Nanobody variants against small ribosomal subunit protein uS8

The target is small ribosomal subunit protein uS8 from Phytoplasma: MNVNPIADLLTRIRNANIMYYEKVLVPSSKLKINILEVLKKEGFIKDFRLDKKLKNILIQLKYDLTKKRAITGLKRVSKYVTIAKIPRVLNGLGIALISTSKGILTDYQALSQGVGGQVLAYIW

The starting nanobody, numbered sequentially along its chain: QLQLVESGGGLVQAGGSMRLSCAASGSISGYYFGWHRQAPGKQRELVAAIRYDPPRYDDSVKGRFTISRDNTKNTVYLQMNSLKVEDTAVYYCARLSFVPPSSLYWGQGTQVTVSS

The two are predicted to dock like this:
């Protein structure tokens, strides 16, 4: 069992994405659900479904008909940033996932809401 | 090597409309594209992005600008309506590289000037 469950989630997504797997199964938690909501809204994953009985999340990865990945890259990061130092990923074409006092936000949401936090990953 | 050529910029009065085009030298199918702009003295910023669905827009242009693509013409468009003086900038087309390390391919830019 991985003692850093967010790092485990992001690593499982990255590895499955590289292998063109359609689905990824992970243990459920509120924090993971919040991250997956952001990834779905930003178009990086197709969907996810909660299995309350098994306490698992089934994540559906996203590929186009030409086998191009919706997630082009994912880099795990762990650093705290103030609002002034929020990173931009590929001039905004990618995102930074940031854990803030206002929840899991993208870099542009964190800037808009005036909060810093812990950068969890760059995704593009 | 990929080339992106923007066109359609120019002078327009406030409240007017303009359509920018970004012609790519290769297939655009399945690629991420963005329109960015750089006003005098400001950083280049994302205006609109198209990848899969739906497109993403900066809040300042939402409801006024529409990004679209025509895969048969290898062209990405930015329809700009209800233009404001603050929309004055050089507009750049960008495509995400899928080859690590990931980067952006940029066009040369096209000037849009909105007069009052």
């Amino acid at each position: 069992m991985n003692v850093n469950p967010i790092a485990d989630l992001l690593t499982r997504i990255r590895n499955a994405n590289i292998m063109y797997y359609e689905k990824v199964l992970v243990p459920s938690s509120k924090l993971k659900i919040n991250i997956l909501e952001v990834l779905k809204k930003e178009g990086f994953i197709k969907d996810f479904r909660l299995d309350k009985k098994l306490k698992n999340i089934l994540i559906q990865l996203k590929y186009d008909l030409t086998k191009k990945r919706a997630i082009t890259g994912l880099k795990r990061v762990s650093k705290y940033v103030t609002i002034a130092k929020i990173p931009r990923v590929l001039n905004g074409l990618g995102i930074a996932l940031i854990s803030t006092s206002k929840g899991i936000l993208t870099d542009y949401q964190a800037l808009s809401q005036g909060v810093g936090g812990q950068v969890l990953a760059y995704i593009w | 090597q990929l080339q992106l050529v923007e066109s359609g910029g120019g002078l327009v009065q406030a409240g007017g409309s303009m359509r920018l085009s970004c012609a790519a030298s290769g297939s655009i199918s399945g690629y991420y594209f963005g329109w960015h702009r750089q006003a005098p003295g400001k950083q280049r910023e994302l205006v609109a992005a198209i990848r899969y669905d739906p497109p993403r827009y900066d809040d300042s242009v939402k409801g006024r600008f529409t990004i679209s693509r025509d895969n048969t013409k290898n062209t990405v468009y930015l329809q700009m309506n209800s233009l404001k003086v603050e929309d004055t900038a050089v507009y750049y087309c960008a495509r995400l590289s899928f080859v690590p390390p990931s980067s952006l391919y940029w066009g040369q830019g096209t000037q849009v000037t909105v007069s009052s």

All structures and binding effects here are computed estimates, untested by experiment.

(1) Q: The starting nanobody, as the first template, takes arginine in place of Gly30 in CDR1 and alanine in place of Arg51 in CDR2. Gly30 grazes target Asp64 and Lys68, while Arg51 hydrogen-bonds to target Thr72 and the Ala70 backbone. Does this variant hold on more tightly? A: Seemingly not; its predicted grip loosens greatly. No reliable pose emerges, so lost hydrogen bonds and crowding at position 30 are only possible causes.

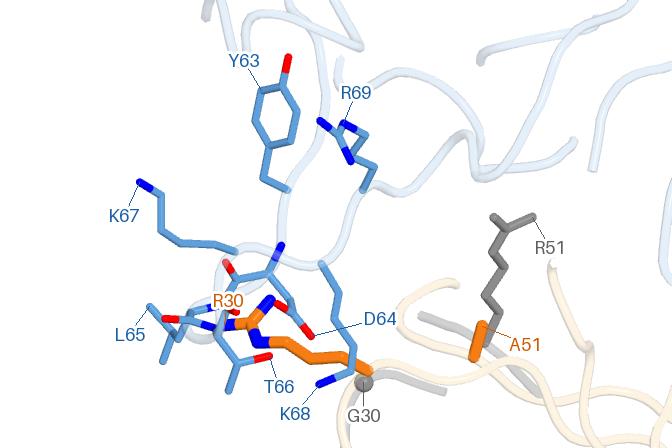
Arg30 and Ala51 are overlaid on the template's pose near target Asp64 and Lys68, with old side chains gray, new ones orange and target residues blue. Only one of the repeated predictions is pictured each time, with dashes for its possible hydrogen bonds; some don't hold up in repeat predictions, and the text doesn't count them.

(2) Q: This variant has tryptophan in place of Tyr52 in CDR2 and leucine in place of Ser97 in CDR3. Tyr52 rests against target Lys62, Asp64 and Ala70 and hydrogen-bonds to the Lys68 backbone; Ser97 skims target Thr72. True or false: these edits would favor binding. A: False; predicted binding is about the same, and the template stays. Trp52 adds contact with target Arg69 but loses the hydrogen bond, and Leu97 makes no lasting contact. Gains and losses may cancel.

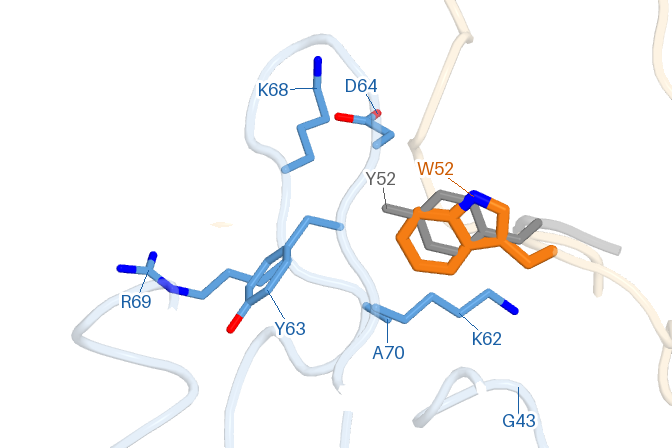
Tryptophan replaces Tyr52 beside target Lys62, Asp64, Arg69 and Ala70.

(3) Q: The edits are lysine in place of Tyr32 in CDR1 and phenylalanine in place of Leu104 in CDR3. Both old residues touch target Leu93, and Leu104 also meets target Leu90 and Asn91. How does the variant stack up against the template? A: Behind it in predicted binding, with no dependable pose. The largely nonpolar patch may suit lysine's charge or phenylalanine's rigid ring poorly.

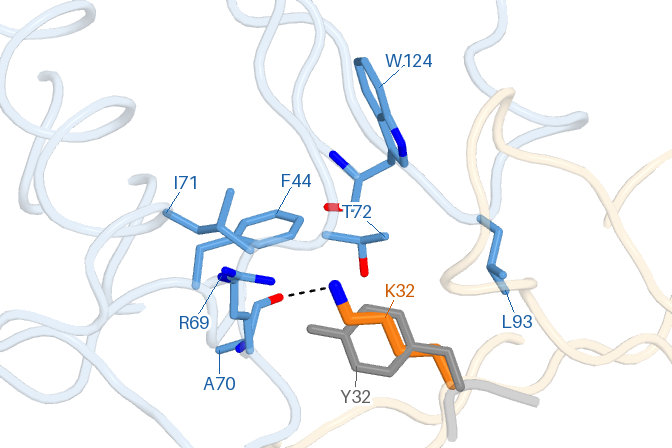
Lysine replaces Tyr32 near target Phe44, Thr72 and Leu93.

(4) Q: CDR3 takes aspartate in place of Ser102, which touches and hydrogen-bonds to target Trp124, and asparagine in place of Leu104, which covers target Leu90, Asn91 and Leu93. Does the variant grip more tightly? A: Seemingly not; modelled binding is far weaker. The pose is uncertain, but burying a charge and an amide against hydrophobic side chains is probably costly.

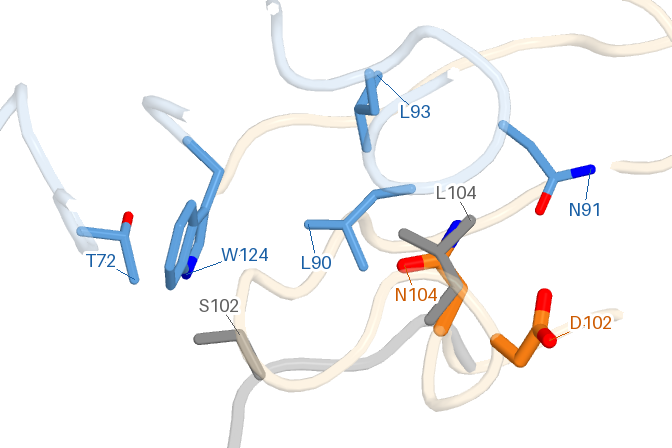
Asp102 and Asn104 are overlaid on the template's pose near target Leu90, Leu93 and Trp124.

(5) Q: The variant carries valine in place of Gly34, a CDR1 residue brushing target Leu93, and aspartate in place of Tyr52, which lies against target Lys62, Asp64 and Ala70. True or false: this would favor binding. A: False; it is predicted to disfavor binding heavily, and yields no trustworthy pose. Aspartate gives up the aromatic surface and may repel target Asp64, while valine may not fit where glycine does.

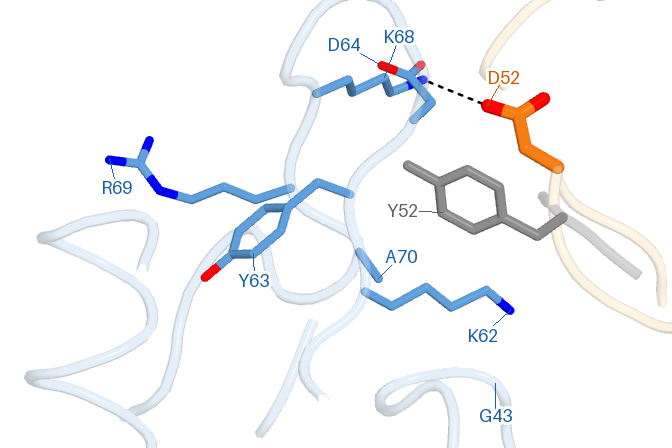
Aspartate replaces Tyr52 near target Lys62, Asp64 and Ala70.

(6) Q: The edits are arginine in place of Tyr32, which leans on target Leu93, and glycine in place of Asp53, a CDR2 residue just reaching target Lys62. How does the variant compare with the template? A: Ahead of it in predicted binding, so both edits enter the template. Arg32 lies against target Phe44 and Leu93 and hydrogen-bonds to the latter's backbone. Gly53 grazes target Glu42 and Gly43, and binder Arg56 loses its bond to the target Gly92 backbone. Arginine's long stem and polar tip may suit this spot, though either edit could be responsible.

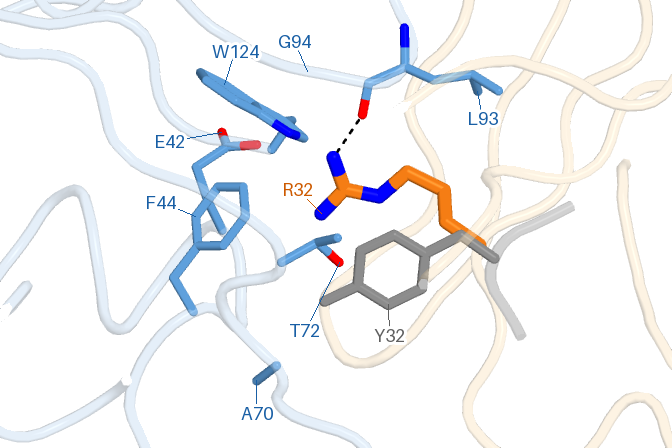
Arginine replaces Tyr32 beside target Phe44 and Leu93.

(7) Q: CDR2 takes glycine in place of Arg51, which contacts target Ala70 and bonds to its backbone, and aspartate in place of Gly53, which skims target Glu42 and Gly43. Does the variant hold on more tightly? A: Seemingly not; its computed grip loosens. Gly51 has no stable contact, Asp53 touches only lightly, and binder Arg32 loses its backbone bond. New hydrogen bonds from binder Arg56 and Asp59 to target Gly92 and Ser112 apparently fail to compensate. A more negative loop may also sit poorly near target Glu42.

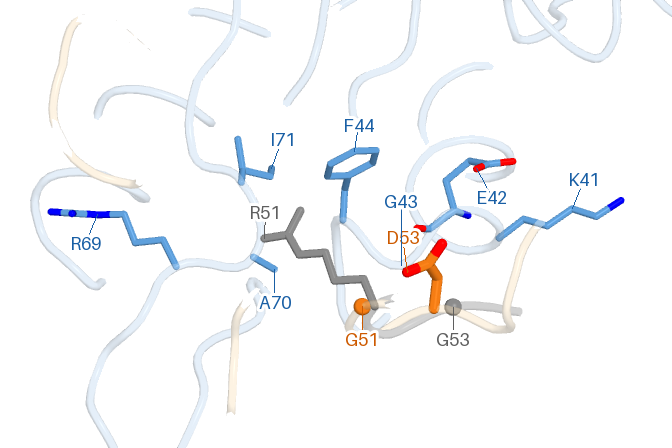
Glycine replaces Arg51 and aspartate replaces Gly53 near target Glu42, Gly43 and Ala70.

(8) Q: This variant has valine in place of Tyr31 in CDR1 and tryptophan in place of Phe98 in CDR3. Both old rings press against target Lys68. True or false: the pair would favor binding. A: False; it is expected to disfavor binding. Both new residues still meet Lys68, but binder His36 loses contact with target Leu93. Valine may cover less of the lysine, or the bulkier tryptophan may shift the fit.

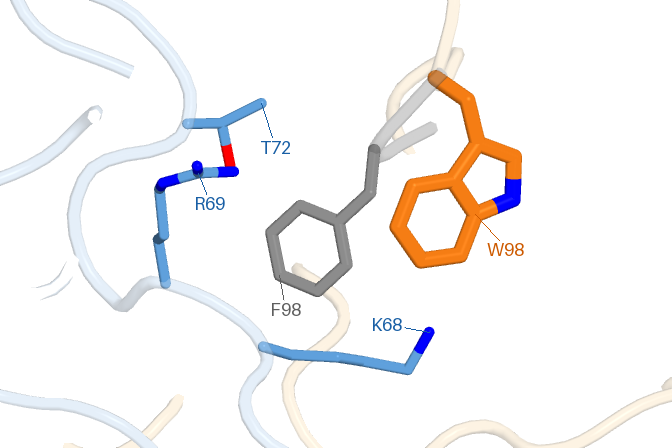
Tryptophan replaces Phe98 near target Lys68, Arg69 and Thr72.

(9) Q: CDR1 takes glutamate in place of Ser29, which now only brushes target Asp64 and Lys68. How does this stack up against the template? A: Roughly level in predicted binding, and the edit is not kept. Glu29 makes the same glancing contacts, while binder Asp59 gains a hydrogen bond to target Ser112. The added charge probably stays in solvent.

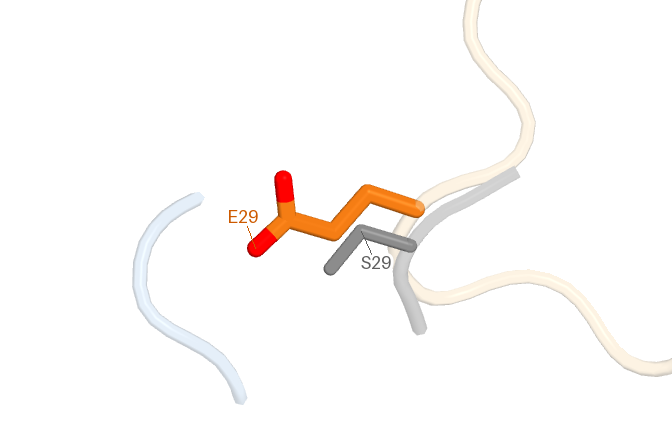
Glutamate replaces Ser29, with no target residue near enough to draw.

(10) Q: The edits are tyrosine in place of Arg32, which touches target Phe44 and Leu93, and glycine in place of Arg51, which touches target Ala70. Each arginine also hydrogen-bonds to the target backbone. Does the variant grip more tightly? A: Seemingly not; predicted binding falls steeply, leaving no reliable pose. Gly51 fares worse here than alongside Asp53 in variant 7, which suggests that position 32 matters too.

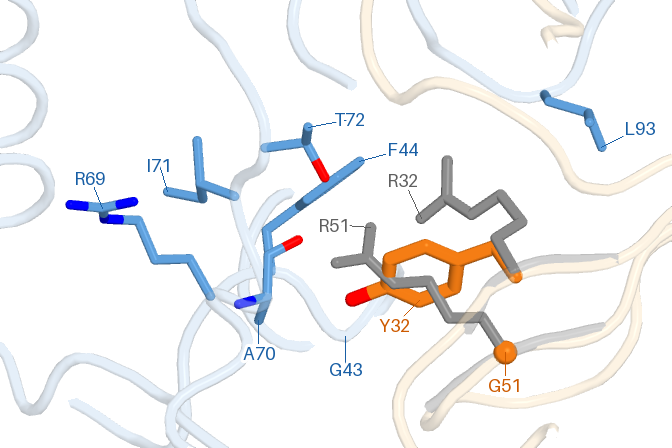
Tyr32 and Gly51 are overlaid on the template's pose near target Phe44, Ala70 and Leu93.

(11) Q: The variant carries tryptophan in place of Tyr52, now against target Lys62 and Ala70, and valine in place of Leu96, a CDR3 residue meeting target Thr72, Leu90 and Trp124. True or false: this would favor binding. A: True, by prediction, and both edits join the template. Trp52 spreads over target Lys62, Tyr63, Asp64, Lys68, Arg69 and Ala70, and its backbone bonds to Lys62. Val96 settles on target Leu93, while binder Arg32 trades its packing there for a hydrogen bond to target Thr72. Since Trp52 brings no net gain in variant 2, any benefit from its broad ring likely depends on the surrounding edits.

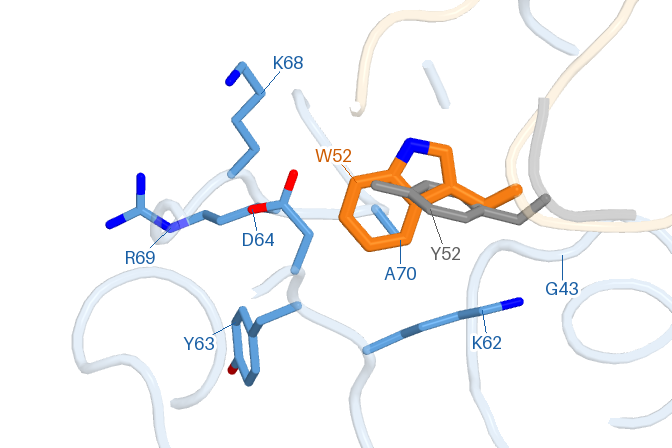
Tryptophan replaces Tyr52 among target Lys62, Tyr63, Asp64, Lys68, Arg69 and Ala70.

(12) Q: CDR3 takes asparagine in place of Phe98, which rests on target Lys68 and Thr72. How does the variant compare with the template? A: Roughly level in modelled binding, so Phe98 stays. Asn98 keeps only the Thr72 contact, and binder Leu46 gains one with target Leu93. An aromatic ring seems dispensable here.

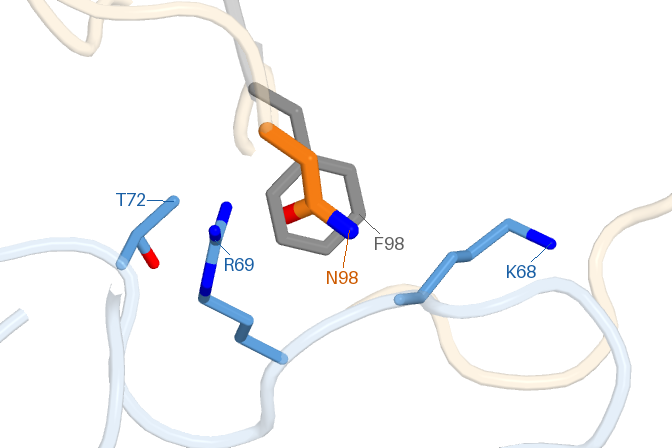
Asparagine replaces Phe98 near target Lys68 and Thr72.

(13) Q: The edit is tyrosine in place of Trp52, which spans the target loop from Lys62 to Ala70. Does the variant hold on more tightly? A: Seemingly not; its predicted grip loosens. Tyr52 keeps the backbone hydrogen bond but covers only target Lys62 and Ala70. This lone edit shows tryptophan's value in this template, probably through its wider surface.

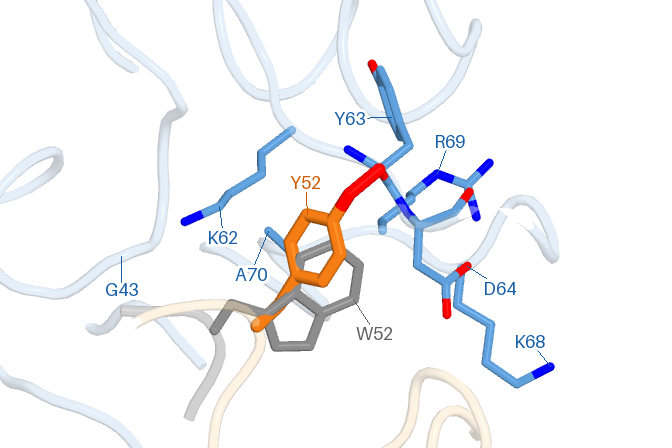
Tyrosine replaces Trp52 beside target Lys62, Tyr63 and Ala70.

(14) Q: CDR1 takes methionine in place of Arg32, which hydrogen-bonds to target Thr72 and the Leu93 backbone and touches target Trp124. True or false: this would favor binding. A: False; computed binding is essentially unaffected, and Arg32 stays. Met32 nestles against target Phe44 and Leu93, so nonpolar contact from a flexible chain can apparently stand in for the hydrogen bonds.

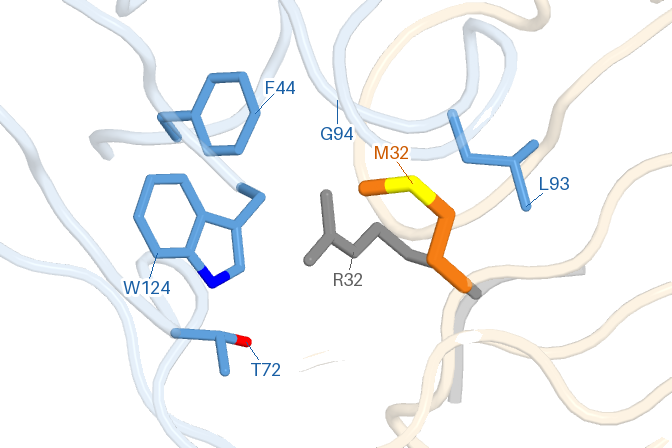
Methionine replaces Arg32 near target Phe44, Leu93 and Trp124.

(15) Q: CDR1 takes tyrosine in place of Ser29, which grazes target Asp64 and Lys68, and valine in place of Phe33, which hardly reaches target Leu93. How does the variant stack up against the template? A: Far behind it in predicted binding. Tyr29 leans on target Asp64 and Val33 remains marginal, but binder Arg32 loses its bond to target Thr72 and binder Phe98 leaves target Lys68. Added bulk at 29 or lost internal support at 33 may displace the loops.

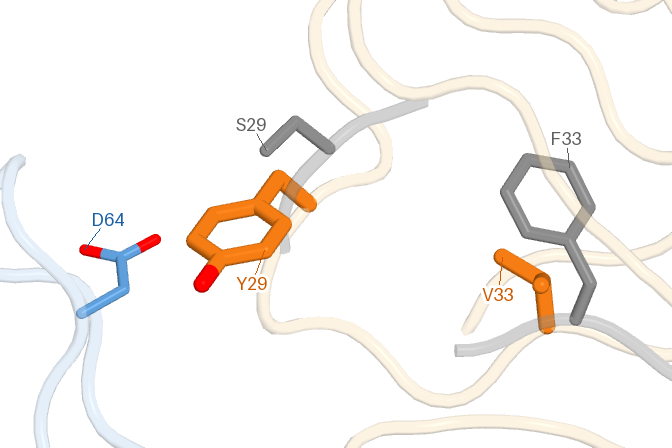
Tyrosine replaces Ser29 and valine replaces Phe33, shown with target Asp64.

(16) Q: The edit is leucine in place of Phe98, whose ring contacts target Lys68 and Thr72. Does the variant grip more tightly? A: Seemingly yes; predicted binding improves, and the edit is kept. Leu98 touches only Lys68, so the contacts do not explain the gain.

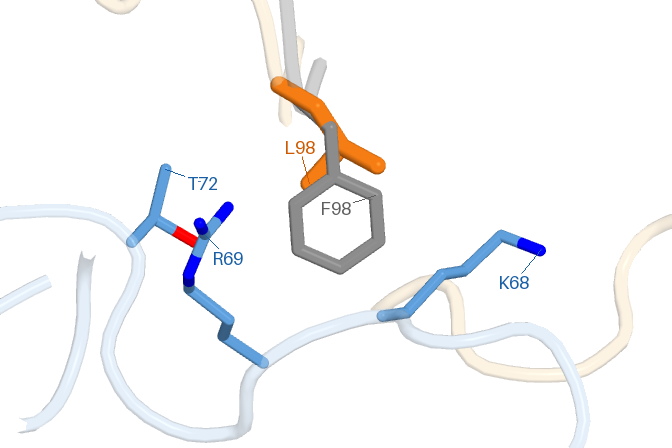
Leucine replaces Phe98 near target Lys68, Arg69 and Thr72.

The best design is variant 16, which carries Arg32, Trp52, Gly53, Val96 and Leu98. Its predicted binding is far better than the starting nanobody's, with moderate confidence in the modelled interface.

Its sequence is: QLQLVESGGGLVQAGGSMRLSCAASGSISGYRFGWHRQAPGKQRELVAAIRWGPPRYDDSVKGRFTISRDNTKNTVYLQMNSLKVEDTAVYYCARVSLVPPSSLYWGQGTQVTVSS

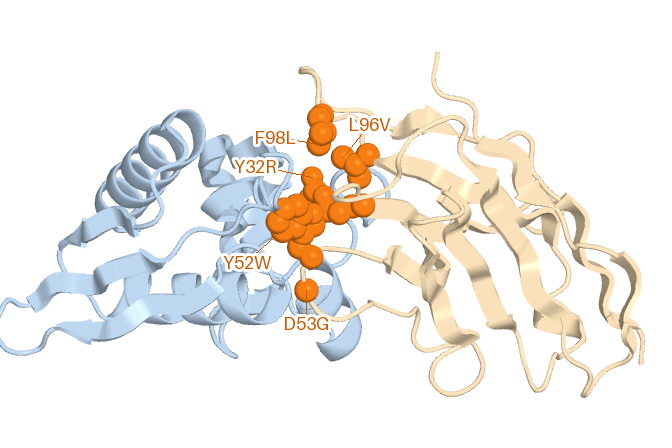
The whole complex shows the target in pale blue and the binder in pale orange, with side chains that differ from the start as orange spheres.

The predictions favor a binder that covers two parts of this target. At the target loop from Lys62 to Ala70, they favor a broad tryptophan at binder position 52, with binder Tyr31 and Leu98 against target Lys68. Binder Arg51, which forms a salt bridge with target Glu42 in the best design, looks worth keeping, although it is never edited alone.

Around target Leu90, Leu93 and Trp124, the favored design uses aliphatic binder residues Leu46, Val96 and Leu104. Binder His36, Arg56 and Ser102 add hydrogen bonds to target Asn91, Gly92 and Trp124, respectively. Binder position 32 does about equally well with arginine or methionine.

The predictions argue against shrinking binder Trp52. On the less direct evidence of paired edits, they also discourage removing Arg51, putting aspartate at 52 or 102, replacing Leu104 with asparagine or phenylalanine, and combining a bulky residue at 29 with a smaller one at 33.